Scientist: The target is a transposase IS200-like domain-containing protein from Gammaproteobacteria.

Target sequence: MTQARSTQISLQDTAYYHCISRCVRRAFLCGEDAYSGKSFEHRRLWLVERMRLLSQVFAIDVCAYAIMSNHYHLVLHVDTATANSWSDEEVAQRWTTLYKAPLLVTRWLNGELKSKAETRKTLELIDDWRERLTGISWFMRNINEYVAREKIISDTHRFDALAISN

Starting nanobody: QVQLQESGGGLVQPGGSLRLSCAASGFTFSNYFMRWYRQAPGEEREFVAFINIITGSANYADSVKGRFTISRDNGKNTLYLQMNSLKPEDTAVYFCVARNRNNEDSWGQGTQVTVSS

All structures and binding outcomes here are computed predictions, not measurements.

The first trial is I54L, numbering each chain sequentially. Where does it land relative to the starting design?

Colleague: On par in predicted binding, so the start remains the incumbent. Ile54 in CDR2 rests against target Arg94. Leucine keeps that contact and also reaches target Val57, but this similarly sized hydrophobic side chain brings no clear gain.

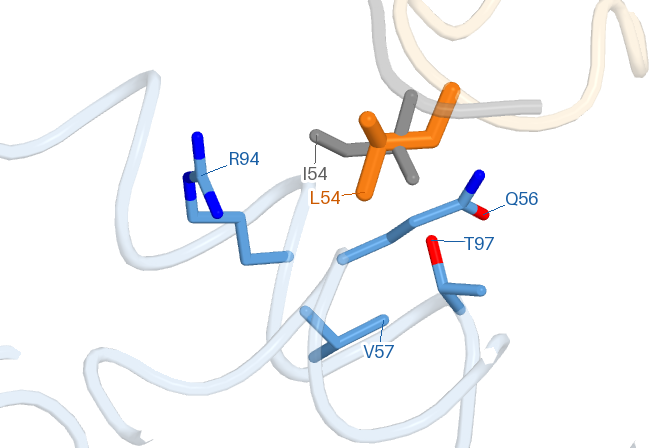
I54L, with the old side chain gray, the new one orange, and target Gln56, Val57, Arg94 and Thr97 blue. Each close-up shows one of several predicted models, with close polar atoms joined by dashes; some don't hold up in repeat predictions, and the text doesn't count them.

Scientist: True or false: I53F+R101S binds less tightly than the incumbent.

Colleague: False; it is predicted to bind more tightly, and both substitutions carry forward. In CDR2, Phe53 keeps isoleucine's packing and backbone hydrogen bond with target Gln93, while spreading onto target Glu90 and Arg94. Binder Ile54 also gains target Val57. In CDR3, Ser101 gives up arginine's salt bridge to target Glu90 and only grazes target Ser87. The broader packing may outweigh the lost bridge, but neither substitution is isolated.

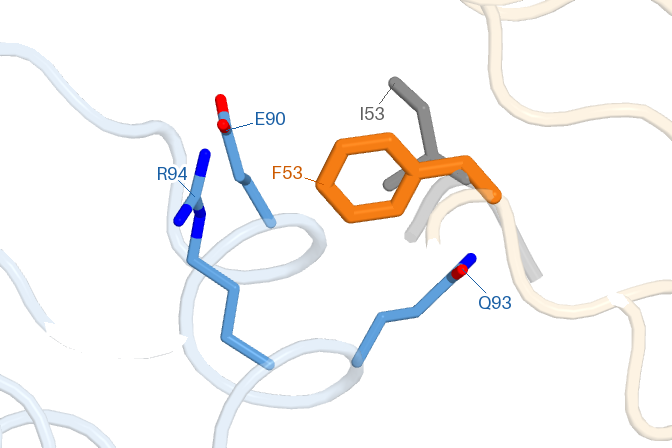
I53F beside target Glu90, Gln93 and Arg94.

Scientist: Before I order F53Q+R99A, does it hurt binding?

Colleague: Yes, predicted binding suffers badly, and no reliable pose emerges. The pair removes the ring lying across target Glu90, Gln93 and Arg94, along with the salt bridge from CDR3's Arg99 to target Glu89. Either loss could be responsible.

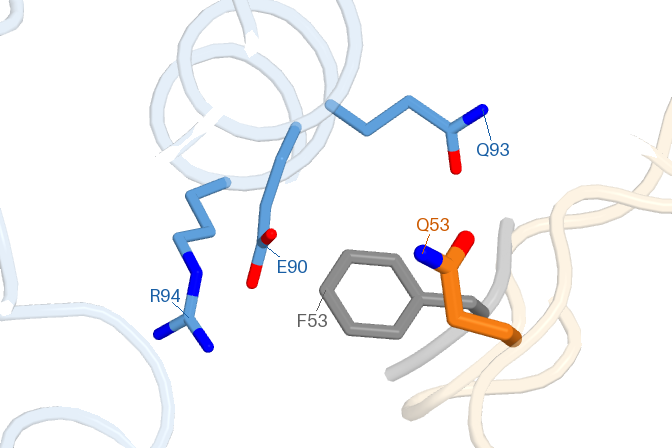
F53Q laid onto the earlier design's pose, with target Glu90, Gln93 and Arg94.

Scientist: Where does R35L land relative to the incumbent?

Colleague: Far below it in the predictions, with no dependable placement on the target. Arg35 in CDR1 forms a salt bridge with target Glu89 and a hydrogen bond to the backbone of target Leu109. Leucine's shorter, nonpolar side chain can make neither, which probably explains the drop.

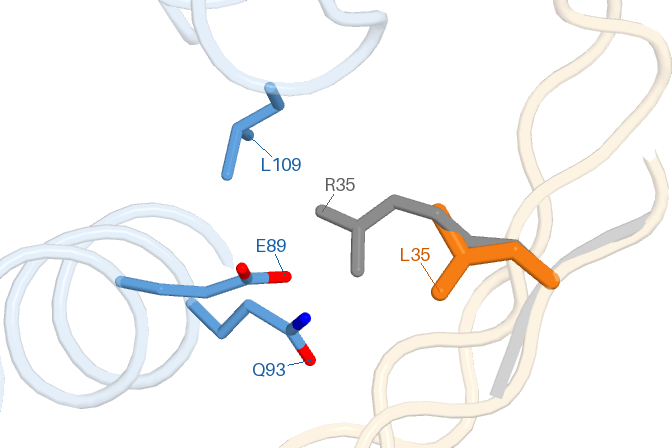
R35L laid onto the earlier design's pose, with target Glu89, Gln93 and Leu109.

Scientist: True or false: N52F+F53I weakens binding.

Colleague: True, it is predicted to bind far less tightly, and its pose is uncertain. Asn52 in CDR2 hydrogen-bonds to the backbone of target Gln93, where a bulky, nonpolar ring may fit poorly. Binder position 53 also reverts to isoleucine, which covered less of the target, so the blame can't be assigned to one change.

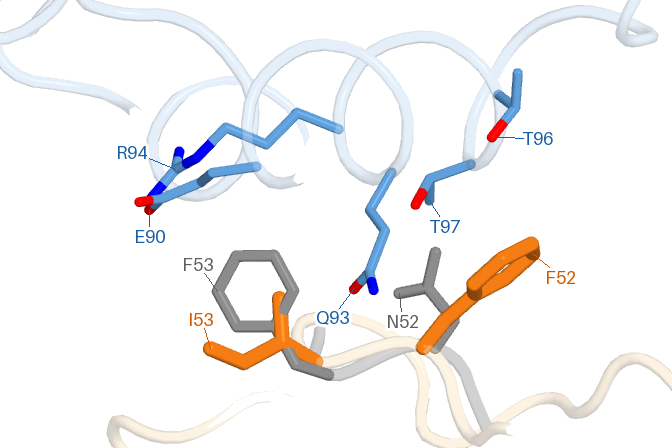
N52F+F53I with target Glu90, Gln93, Arg94, Thr96 and Thr97.

Scientist: Would ordering N52D cost me any binding?

Colleague: Yes, the predicted loss is large, with no convincing complex. Aspartate is nearly the shape of asparagine, but is negative and lacks its hydrogen-bond donor. I infer that the backbone of target Gln93 needs that donor, or that charge is poorly tolerated there.

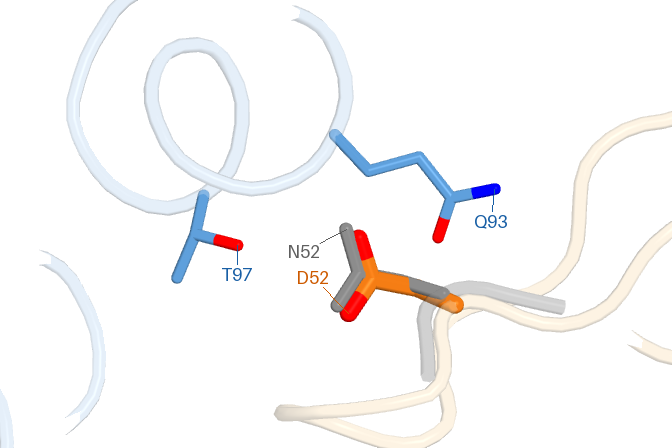
N52D beside target Gln93 and Thr97.

Scientist: How does F33N+I54H compare with the incumbent?

Colleague: It falls far below in predicted binding and can't be placed reliably. Phe33 in CDR1 lies against target Glu89 and Glu90, while binder Ile54 meets target Gln56, Val57 and Arg94. Even charged residues offer carbon atoms to pack against, and the more polar replacements may cover them poorly, though their effects aren't separated.

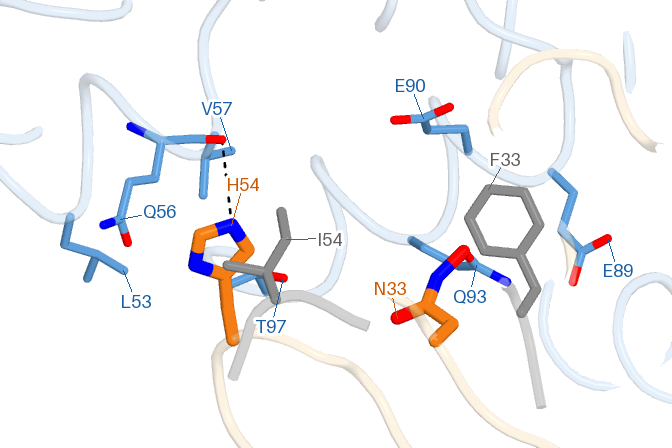
F33N+I54H with target Leu53, Gln56, Val57, Glu89, Glu90, Gln93 and Thr97.

Scientist: True or false: N59L binds less tightly than the incumbent.

Colleague: True, modelled binding is weaker. Asn59 in CDR2 hydrogen-bonds to target Asn110, whereas leucine only brushes target Leu109 and Asn110. Binder Phe50 gains packing against target Gln93, apparently too little to replace the polar contact.

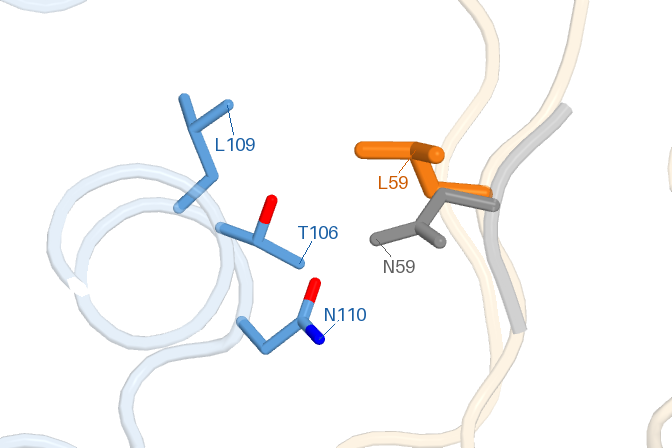
N59L near target Thr106, Leu109 and Asn110.

Scientist: Before F53Y+S101Q goes on the order sheet, does it hurt?

Colleague: Yes, predicted binding suffers greatly. Binder Tyr53 hydrogen-bonds to target Glu90 and Arg94 and keeps its backbone bond to target Gln93, but now packs only against Glu90. Binder Gln101 replaces serine's faint contact with hydrogen bonds to target Ser87 and Glu90. Polar groups must shed water to form such bonds, so these may not repay the lost packing. Which substitution matters more is unresolved.

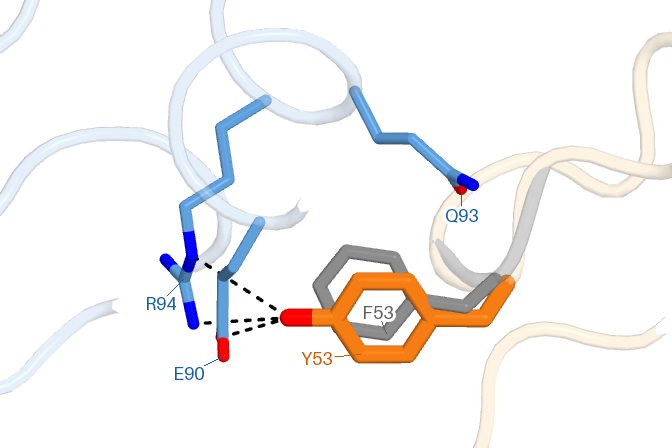
F53Y beside target Glu90, Gln93 and Arg94.

Scientist: Where does F50L land?

Colleague: Above the incumbent in predicted binding, so Leu50 joins Phe53 and Ser101 in the binder. Both phenylalanine and leucine at this CDR2 position sit against target Leu109. The smaller side chain may fit more comfortably, but the contacts don't explain the gain.

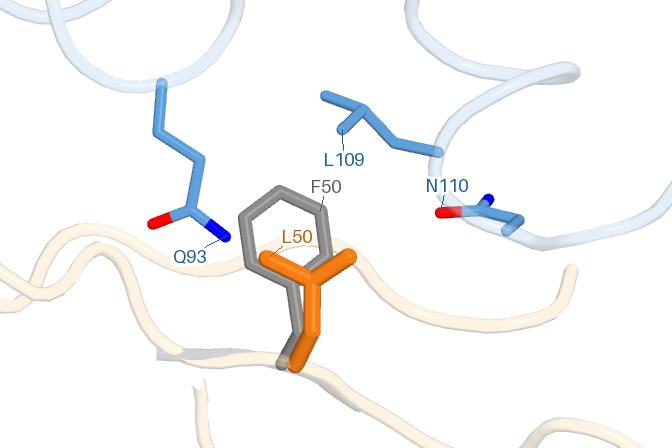
F50L near target Gln93, Leu109 and Asn110.

Scientist: True or false: F53K+N103K binds less tightly than this incumbent.

Colleague: True, by a wide predicted margin. Binder Lys53 keeps the backbone bond to target Gln93 and forms a salt bridge with target Glu90. In CDR3, Lys103 trades asparagine's glancing contact with target Glu89 for a bridge to target Asp88. However, the ring's packing disappears, and binder Ile54 loses target Val57. The added charge pairs seem unable to compensate.

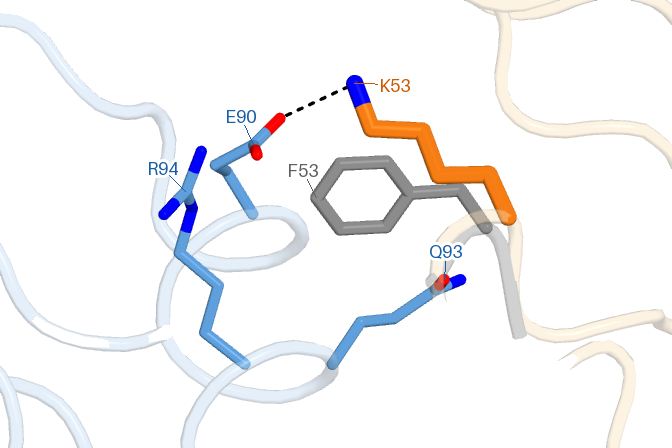
F53K beside target Glu90, Gln93 and Arg94.

Scientist: If I order F53E, does binding suffer?

Colleague: Yes, severely, according to the predictions. Binder Glu53 retains only the backbone bond to target Gln93. Binder Ile54 loses target Val57, and binder Asn59 loses its bond to target Asn110. Framework Tyr37 gains hydrogen bonds to the target backbone at Asn110 and Gly111, and binder Asn52 now leans on Gln93. This single substitution supports the ring's importance, although repulsion from target Glu90 may contribute.

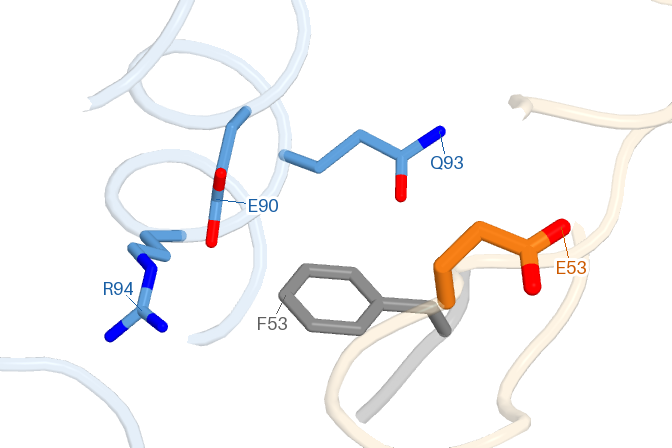
F53E beside target Glu90, Gln93 and Arg94.

Scientist: Where does L50F+N100D stand against the incumbent?

Colleague: Far below it in computed binding. Binder position 50 still meets target Leu109, and CDR3 position 100 has no lasting target contact before or after, so the contacts offer no explanation. The pair undoes a favorable substitution, and the added negative charge may also suit this acidic site poorly.

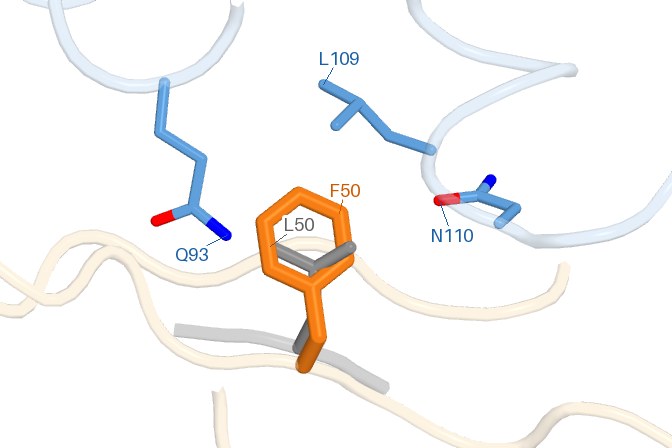
L50F near target Gln93, Leu109 and Asn110.

Scientist: True or false: L50F+F53P loosens binding.

Colleague: True, predicted binding is far weaker, with no trustworthy pose. Besides restoring the less favored side chain beside target Leu109, the pair removes binder Phe53's ring. Proline also restricts the loop and lacks a backbone NH, which could disrupt the hydrogen bond to target Gln93.

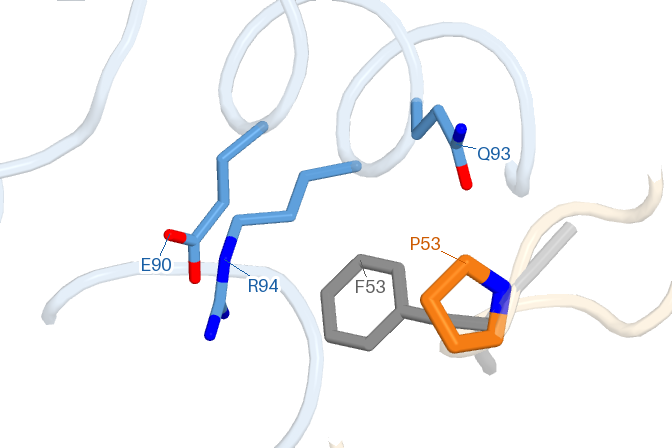
F53P laid onto the earlier design's pose, with target Glu90, Gln93 and Arg94.

Scientist: Before I order S101Y, does it hurt binding?

Colleague: Yes, predicted binding drops. Binder Ser101 just skims target Ser87, and tyrosine adds only a faint touch on target Glu90. Its bulk finds no firm packing, but those contacts don't establish why it fares worse.

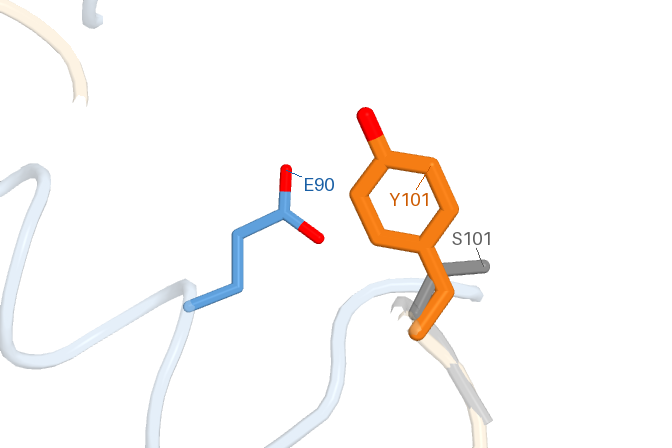
S101Y near target Glu90.

Scientist: Where does R99Q land relative to the incumbent?

Colleague: Far below it in the predictions, without a well-defined pose. Glutamine is polar, but shorter than arginine and neutral, so it cannot preserve the salt bridge to target Glu89. With nothing else changed, this suggests that binder position 99 needs arginine's charge, its reach, or both.

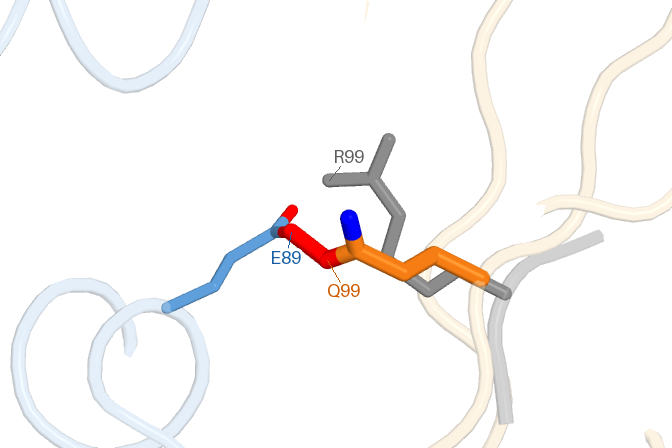
R99Q beside target Glu89.

Scientist: True or false: R35N+S101N binds less tightly.

Colleague: True, far less tightly as modelled, and its placement is uncertain. Binder Asn35 cannot form the salt bridge to target Glu89 and is probably too short to reach target Leu109's backbone. Given R35L, I suspect that loss more than replacing binder Ser101, which hardly meets target Ser87, but this trial doesn't separate them.

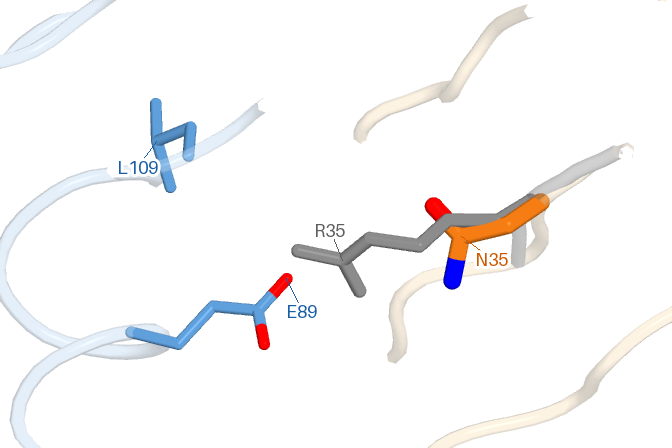
R35N laid onto the earlier design's pose, with target Glu89 and Leu109.

Scientist: Before I add T55N to the order, does it hurt binding?

Colleague: No, it is predicted to help, and the variant becomes the incumbent. Thr55 in CDR2 rests against target Thr97. Asparagine keeps that packing and adds a hydrogen bond to the same residue's backbone, plausibly because its amide reaches farther than threonine's hydroxyl.

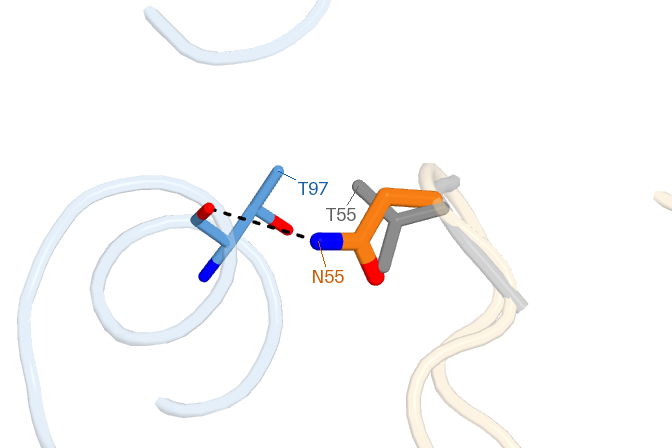
T55N beside target Thr97.

Scientist: Which design is best overall?

Colleague: The one carrying F50L+I53F+T55N+R101S. It is predicted to bind far better than the start, with a confidently modelled interface.

Final sequence: QVQLQESGGGLVQPGGSLRLSCAASGFTFSNYFMRWYRQAPGEEREFVALINFINGSANYADSVKGRFTISRDNGKNTLYLQMNSLKPEDTAVYFCVARNSNNEDSWGQGTQVTVSS

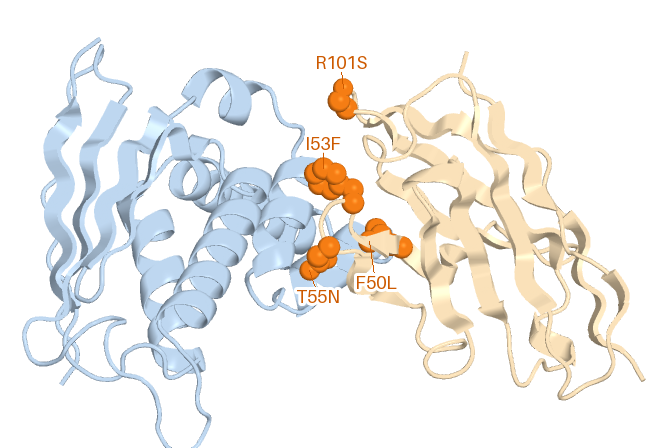
The whole final complex, with the target pale blue, the binder pale orange, and the side chains of F50L+I53F+T55N+R101S as orange spheres.

Scientist: So what does this target want from a binder?

Colleague: On this mostly helical site, the predictions favor arginines at binder positions 35 and 99, both paired with target Glu89. They also favor hydrophobic packing: binder Phe53 across target Glu90, Gln93 and Arg94, binder Leu50 against target Leu109, and isoleucine or leucine at binder position 54 near target Val57 and Arg94. Binder Phe33 and Phe47 add packing, though neither is varied alone.

Neutral amides are favored at binder positions 52, 55 and 59, where asparagines hydrogen-bond to target Gln93, Thr97 and Asn110. Small serine suffices at binder position 101, where tyrosine does worse.

The predictions argue against removing either arginine, putting an acid at binder position 52 or 53, or replacing binder Asn59 with leucine. They also discourage trading the Phe53 ring for polar contacts: every variant that does so fares far worse, even with extra hydrogen bonds or salt bridges.